# Fitting a helical minibinder to CcdB

How do you cover greasy side chains without stranding the polar groups beside them? That is the problem posed by this site on CcdB, a gyrase-poisoning toxin from Enterobacterales. Aromatic and aliphatic residues lie among charged groups and stretches of backbone, which need new partners if a binder displaces their water.

Here a script makes replacements in a 93-residue minibinder, and each mutant is compared with the parent sequence, the best design so far. Every structure is predicted, and every gain or loss in binding is computed rather than measured.

The target sequence: MQFDVYEYKRTSHYQLFVDVQSNILDTPGFRMAIPLVDASLLSEKVSKELLPIVQLNGTAYRLKTDDVVSVSKSVFGDKVGSLAIYETEIKDAINMLFWGV

The starting binder: PEELLEKYMKKVRELMERAENMSYKEVMKEIRKIIVEFFEELKQFSLEEQIELTKELAMYVHDEMENAENEMIREFYARFKKLLVLGDTLMQN

Predicted starting complex, target first:
Amino acid sequence: MQFDVYEYKRTSHYQLFVDVQSNILDTPGFRMAIPLVDASLLSEKVSKELLPIVQLNGTAYRLKTDDVVSVSKSVFGDKVGSLAIYETEIKDAINMLFWGV
Amino acid sequence: PEELLEKYMKKVRELMERAENMSYKEVMKEIRKIIVEFFEELKQFSLEEQIELTKELAMYVHDEMENAENEMIREFYARFKKLLVLGDTLMQN
Repeated sequence: MQFDVYEYKRTSHYQLFVDVQSNILDTPGFRMAIPLVDASLLSEKVSKELLPIVQLNGTAYRLKTDDVVSVSKSVFGDKVGSLAIYETEIKDAINMLFWGV
Repeated sequence: PEELLEKYMKKVRELMERAENMSYKEVMKEIRKIIVEFFEELKQFSLEEQIELTKELAMYVHDEMENAENEMIREFYARFKKLLVLGDTLMQN
């Protein structure tokens, strides 16, 4: 579901990702997702608008919006939470990516 | 609705045919332009038709990406697919 966070079912450099694809757009074989990284791994100088900081299960992450990726539905692991409360911030970051700002 | 899909499939294909002679920045600008124009023209159709046409274009681009032998062209199709789906996310609300 859109804005749900999943574990990556295979070995990956990223461990978590958020589904950002519309719930009504059913594309067989893929969903569009943004990976999460622990917030401590990125400098405070990195744009918080493009790479928003979010809290998930007591841990601070950043959305690596610039690494948004088409993922196979087969690699979706366990759901670990939702970022729906950050919808505005996530869409603002997506908008910046879409327009290349 | 079938005419709109054919129109935009043609626009995508024609862009990718000339993309070898364009800068990355110029190709991305054209991709965004095509996508914005597509969503503007979708507004004349019912919501159900808009969803189906968006899905069909996304799947066309996905299939072209899978079949592209040139790695640069495959990457541009992947970027088109990405921006189309993200644009849908922005427009559906």

## Helices 3 and 4 across the face of CcdB

What happens when the binder has tyrosine in place of His62, glutamate in place of Lys82 and phenylalanine in place of Leu90? The mutant comes out far behind in the prediction, with no reliable placement on the target. In the parent, His62 meets CcdB's Phe30, Lys82 hydrogen-bonds to the backbone of its Val68, and Leu90 nestles among its Lys91, Ile94, Asn95 and Phe98. Glutamate cannot donate that bond, and phenylalanine may crowd the leucine's space, but these effects cannot be separated.

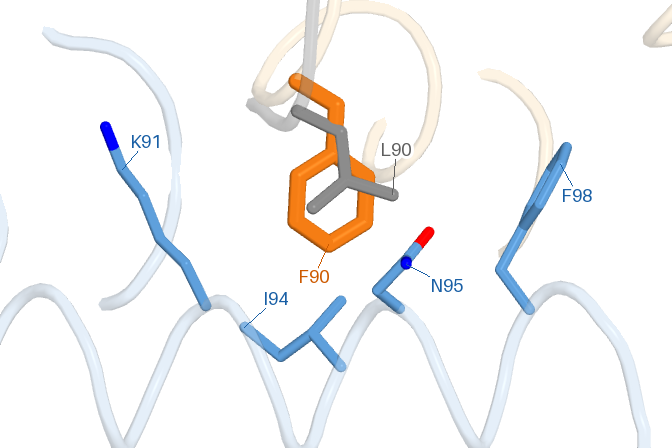
Phenylalanine in place of Leu90, with the old side chain gray, the new one orange, and CcdB's Lys91, Ile94, Asn95 and Phe98 blue. The close-ups each come from a single predicted structure, whose polar contacts are dashed; some don't hold up in repeat predictions, and the text doesn't count them.

What about serine in place of Val36, aspartate in place of Lys55 and alanine in place of Val85? This mutant also falls far behind, and its predicted position is uncertain. Val36 originally rests against CcdB's Trp99, and Val85 against its Gln21, Leu25, Phe30 and Met32, so smaller side chains probably leave nonpolar surface uncovered. Aspartate could also repel the target's Asp26, which Lys55 touches.

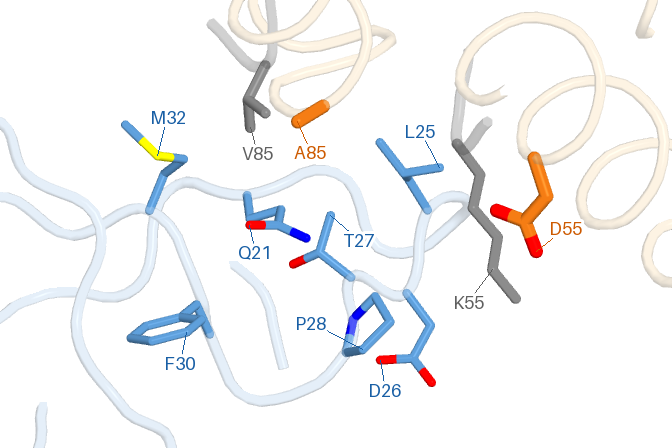
Alanine in place of Val85 and aspartate in place of Lys55, with CcdB residues including Leu25, Asp26, Phe30 and Met32.

How does the binder fare with phenylalanine in place of Ile51, glutamate in place of Leu83 and methionine in place of Leu86? The prediction puts it far behind and offers no trustworthy complex. The original residues all meet hydrophobic partners on CcdB: Ile24 for Ile51, Phe98 for Leu83, and Met32, Val68 and Ile94 for Leu86. A charge beside the target's Phe98 is one plausible cost.

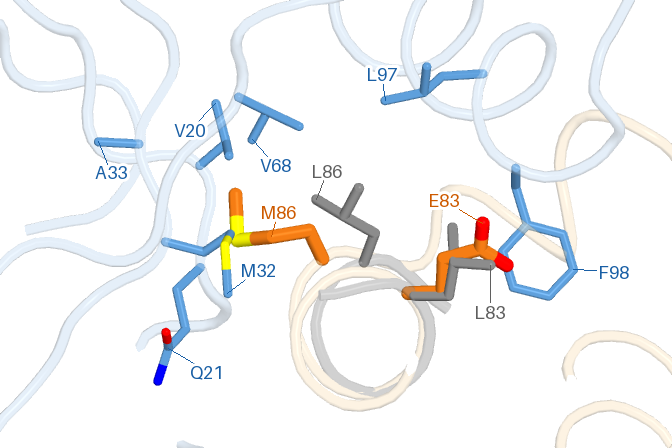
Methionine in place of Leu86 and glutamate in place of Leu83, overlaid on the parent's pose near CcdB's Met32, Val68, Leu97 and Phe98.

What comes of isoleucine in place of Ala58, alanine in place of Ile73, leucine in place of Lys81 and tyrosine in place of Gly87? The mutant comes out behind in the prediction. Ile58 reaches CcdB's Leu25 and Phe30, Tyr87 leans on its Phe98, and position 73 stays off the interface. However, Leu81 gives up the lysine's contact with the target's Phe30 and hydrogen bond to Ser70, while the binder's Lys82 loses its bond to the target backbone. Those losses may outweigh the added packing.

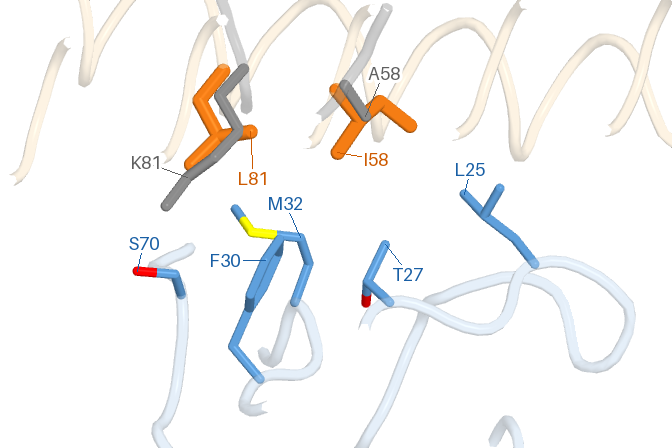
Leucine in place of Lys81 and isoleucine in place of Ala58, with CcdB's Leu25, Thr27, Phe30, Met32 and Ser70.

And histidine in place of Met59, glutamate in place of Asp88 and phenylalanine in place of Leu90? This combination lands far behind, without a dependable predicted pose. In the parent, Met59 lies over CcdB's Thr27 and Pro28, and Asp88 beside its Leu25. Phenylalanine at binder position 90 is again a suspect, though again it has company.

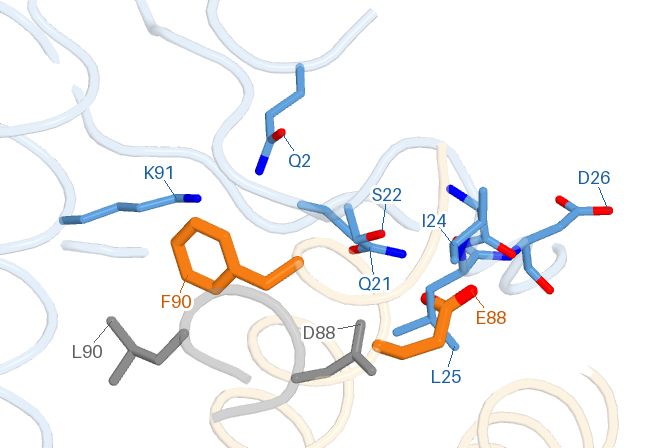
Phenylalanine in place of Leu90 and glutamate in place of Asp88, overlaid on the parent's pose near CcdB's Gln21, Ile24, Leu25 and Lys91.

## The binder's loops and the rim of the site

What does glycine in place of Asn21 do, together with alanine in place of Met72? The mutant comes out ahead in the prediction and becomes the parent sequence. Neither position, in a loop and helix 4 respectively, touches CcdB consistently before or after, and the binder's Lys55 loses contact with the target's Pro28. Glycine may ease a turn in the loop, but the contacts do not explain the gain.

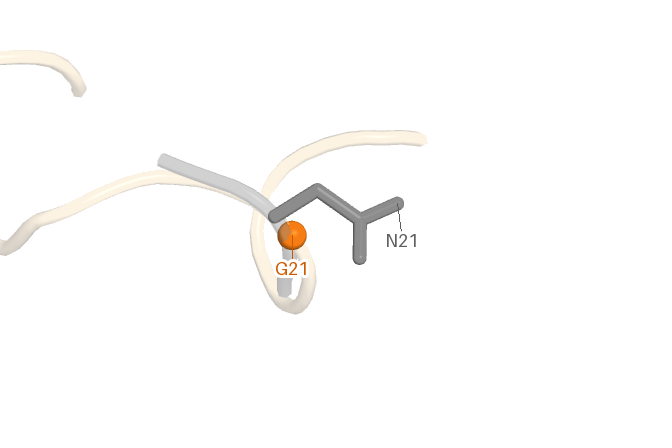
Glycine in place of Asn21, with no CcdB residue near enough to draw.

What follows from leucine in place of Glu20, leucine in place of Lys81 and serine in place of Asn93? The prediction places this mutant ahead, and all three replacements carry forward. Leu81 loses the hydrogen bond to CcdB's Ser70, but this time it settles against Phe30 and Met32, suitable nonpolar partners on the target. Position 20 stays off the interface, and Ser93 drops faint contacts with the target's Glu87 and Lys91. Since Leu81 also appears in a mutant that falls behind, any benefit may depend on its neighbors.

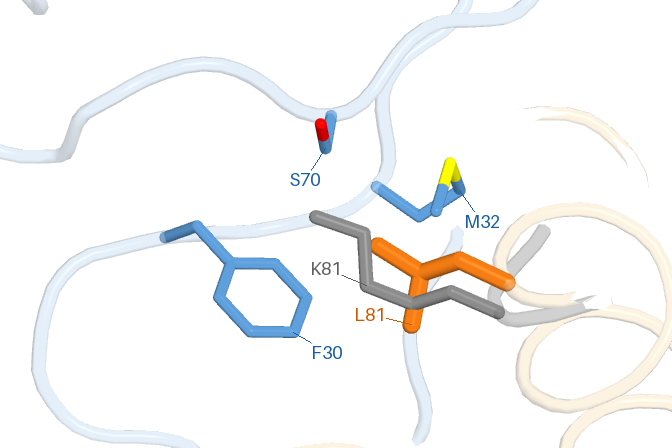
Leucine in place of Lys81, beside CcdB's Phe30, Met32 and Ser70.

## CcdB's aromatic patch and its Leu25 loop

How does the interface respond to tyrosine in place of Arg32 and phenylalanine in place of Leu83? The mutant comes out far behind in the prediction. Both rings touch CcdB's Phe98, but Tyr32 lacks the arginine's hydrogen bond to that residue's backbone and its contact with neighboring Trp99. The binder's Ile35 also leaves Phe98, and its Lys82 loses the bond to the target's Val68, suggesting that the rings disturb the wider fit.

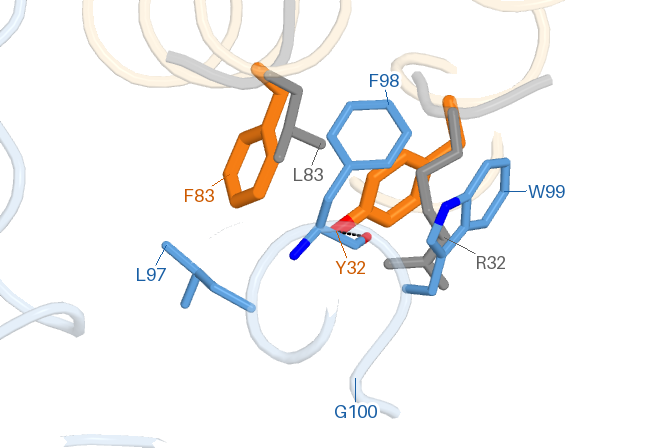
Tyrosine in place of Arg32 and phenylalanine in place of Leu83, with CcdB's Leu97, Phe98, Trp99 and Gly100.

What about glycine in place of Ile51, threonine in place of Val85 and glutamate in place of Asp88? In the prediction, this mutant trails far behind. Glu88 gains a hydrogen bond to CcdB's Ser22, but Gly51 cannot reach its Ile24, and Thr85 loses its Gln21 while bringing a polar side chain against Leu25 and Met32. An exposed hydrogen bond competes with water and may be poor compensation for lost hydrophobic cover.

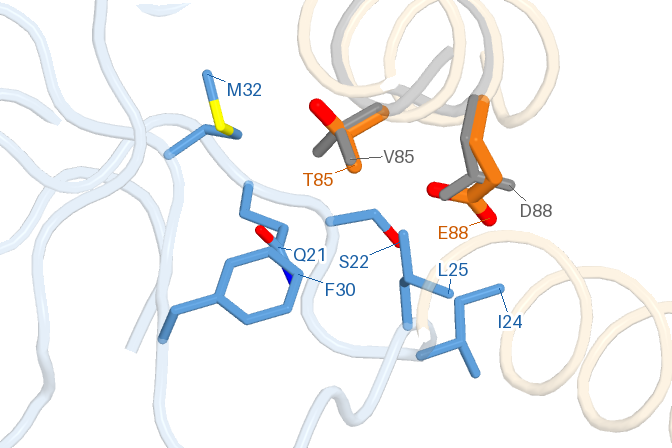
Threonine in place of Val85 and glutamate in place of Asp88, with CcdB residues including Gln21, Ser22, Leu25 and Met32.

What happens with phenylalanine in place of Arg32, methionine in place of Lys55, valine in place of Lys82 and tyrosine in place of Leu90? The mutant ends up far behind, and its predicted pose shifts. Phe32 and Val82 cannot make the old hydrogen bonds to CcdB's backbone, and Tyr90 loses the leucine's hold on the target helix. Met55 exchanges the target's Pro28 for Leu25, and the binder's His62 bonds to CcdB's Ser70, but the new contacts apparently do not repay the losses.

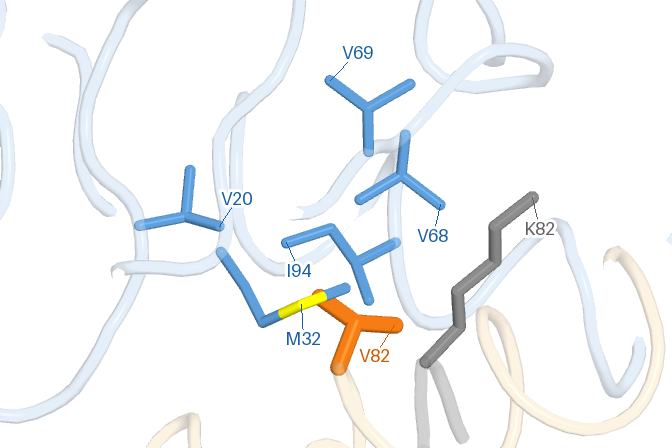
Valine in place of Lys82, among CcdB's Val20, Met32, Val68, Val69 and Ile94.

How about tyrosine in place of both Arg32 and Leu83, with histidine in place of Gln92? The prediction leaves this mutant far behind. Tyr83 reaches CcdB's Leu97 as well as Phe98, but Tyr32 again forfeits the backbone bond and the contact with the target's Trp99. His92 keeps CcdB's Ile24 while losing Ser22 and a bond from its own backbone to the target's Lys91. Extra aromatic surface seems a poor substitute for these interactions.

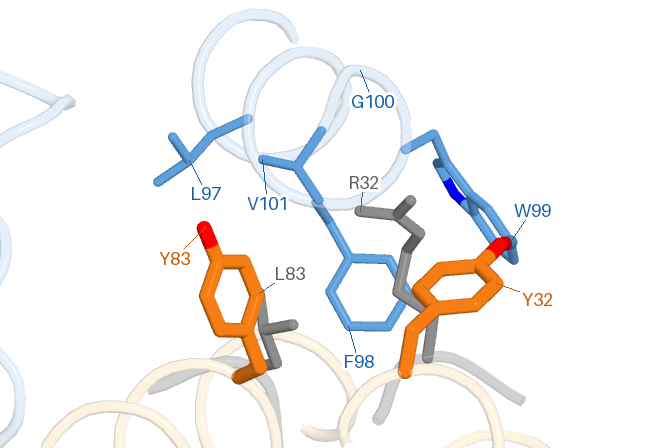
Tyrosine in place of both Arg32 and Leu83, with CcdB's Leu97 through Val101.

And asparagine in place of Thr54 with lysine in place of Leu83? This pair comes out far behind, with no convincing predicted complex. The parent's Thr54 sits against CcdB's Leu25, and Leu83 against its Phe98. Both replacements would offer more polar groups to nonpolar partners, which may explain the result.

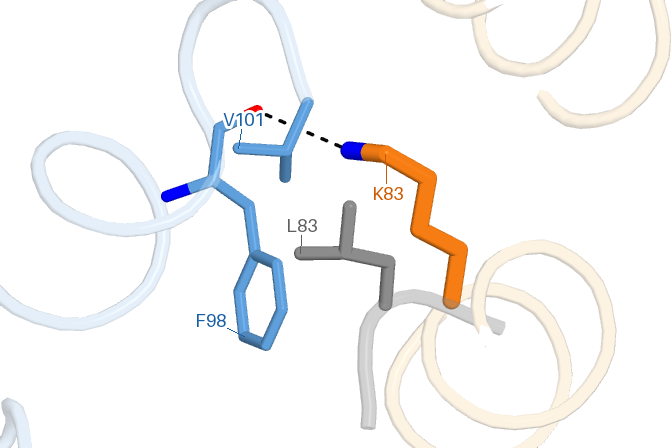
Lysine in place of Leu83, near CcdB's Phe98 and Val101.

## Along helix 4 and its neighbors

What comes of leucine in place of Lys55, tryptophan in place of Tyr77, tyrosine in place of Gly87 and valine in place of Thr89? The mutant moves ahead in the prediction, and all four replacements join the parent sequence. Position 55 switches from CcdB's Asp26 and Pro28 to its Leu25 and Thr27. Tyr87 rests on the target's Phe98, which glycine only grazes, while Val89 trades a hydrogen bond to the backbone of CcdB's Val20 for contact with its Gln21 and Lys91. Position 77 remains off the interface. Broader nonpolar contact is a likely explanation, though no single replacement can take the credit.

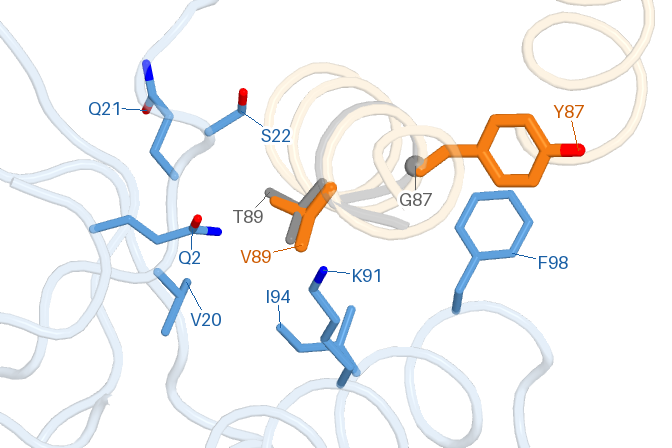
Valine in place of Thr89 and tyrosine in place of Gly87, with CcdB residues including Val20, Gln21, Lys91 and Phe98.

What about isoleucine in place of Val36, lysine in place of both Leu55 and Leu81, and asparagine in place of Ser93? The mutant comes out about level in the prediction, so the parent stays. Ile36 keeps the valine's partners, CcdB's Phe98 and Trp99. Lys55 returns to the target's Asp26, Lys81 regains the bond to its Ser70 while still touching Phe30, and Asn93 makes no lasting contact. Neither leucine appears essential, although opposing effects could cancel.

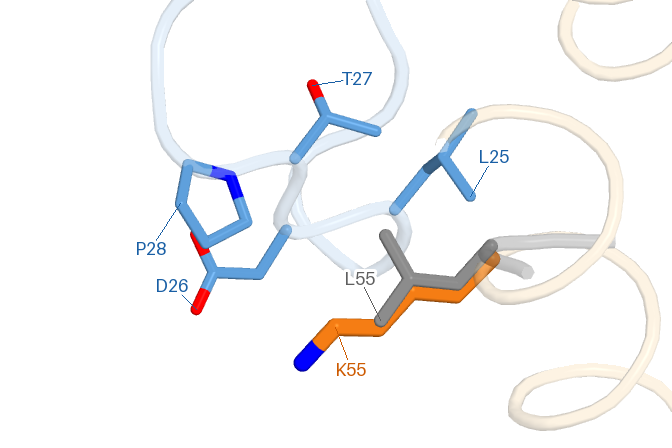
Lysine in place of Leu55, beside CcdB's Leu25, Asp26, Thr27 and Pro28.

How does helix 3 take glycine in place of Thr54 and lysine in place of Ala58? The mutant drops far behind, and the prediction cannot place it reliably. Glycine removes the side chain that meets CcdB's Leu25 and tends to loosen helices. Ala58 only brushes the target's Thr27, but there may be little room there for a long, charged residue.

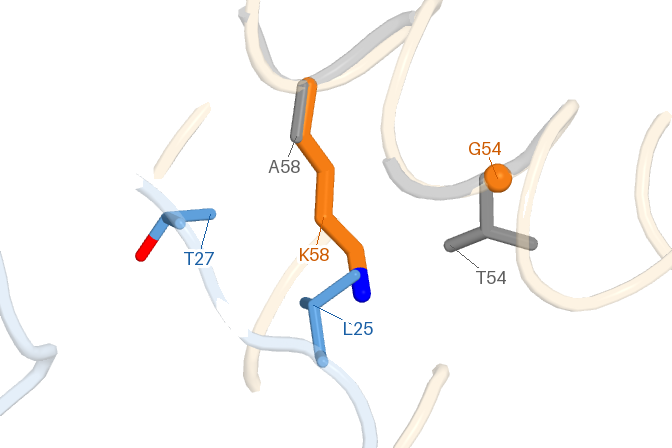
Lysine in place of Ala58 and glycine in place of Thr54, overlaid on the parent's pose beside CcdB's Leu25 and Thr27.

What does glutamate do in place of both Ile35 and Leu81? It puts the mutant far behind in the prediction, with its position on the target unresolved. The parent's Ile35 lies against CcdB's Phe98, and Leu81 against its Phe30. Carboxylates there would probably have to shed water without gaining a good polar partner.

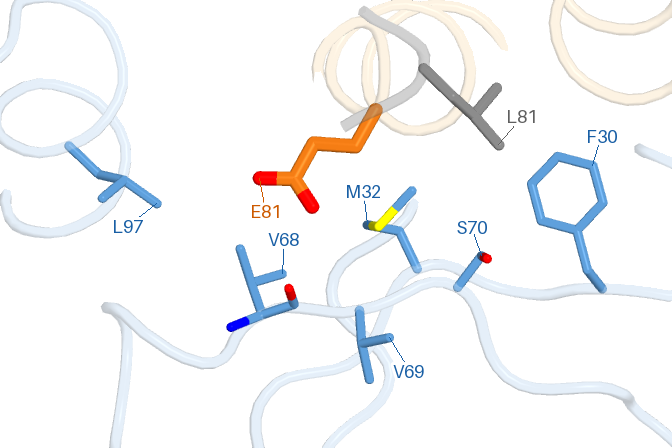
Glutamate in place of Leu81, overlaid on the parent's pose near CcdB's Phe30, Met32, Val68 and Ser70.

## The interface as a whole

The best design carries Leu20, Gly21, Leu55, Ala72, Trp77, Leu81, Tyr87, Val89 and Ser93. It comes out far ahead of the start in the prediction, with a confidently modelled interface.

Its sequence: PEELLEKYMKKVRELMERALGMSYKEVMKEIRKIIVEFFEELKQFSLEEQIELTLELAMYVHDEMENAENEAIREFWARFLKLLVLYDVLMQS

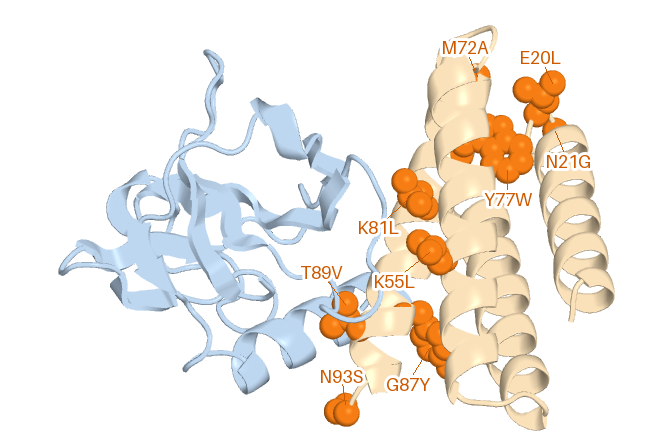
The final complex, with CcdB pale blue, the binder pale orange and side chains that differ from the start as orange spheres.

The predictions favor a largely aliphatic binding face. On helix 4, Val85 covers CcdB's Leu25 and Met32, while Leu86 and Leu90 meet its Ile94. On helix 3, Ile51, Thr54 and Met59 follow the target loop from Ile24 to Pro28. The binder's Ile35, Val36 and Leu83 gather around CcdB's Phe98, with room for tyrosine at binder position 87 and valine at 89.

They also favor long hydrogen-bond donors at Arg32 and Lys82, which reach the target backbone at Phe98 and Val68. Binder positions 55 and 81 are more forgiving, accepting leucine or lysine.

Because the replacements come in groups, the cautions are inferences. The predictions argue against charges at binder positions 35, 58 and 83, acids at 55, 81 and 82, smaller or more polar residues at 51, 54 and 85, and aromatic rings at 32, 83 and 90. They favor extending the nonpolar contact while keeping Arg32 and Lys82 bonded to CcdB's backbone.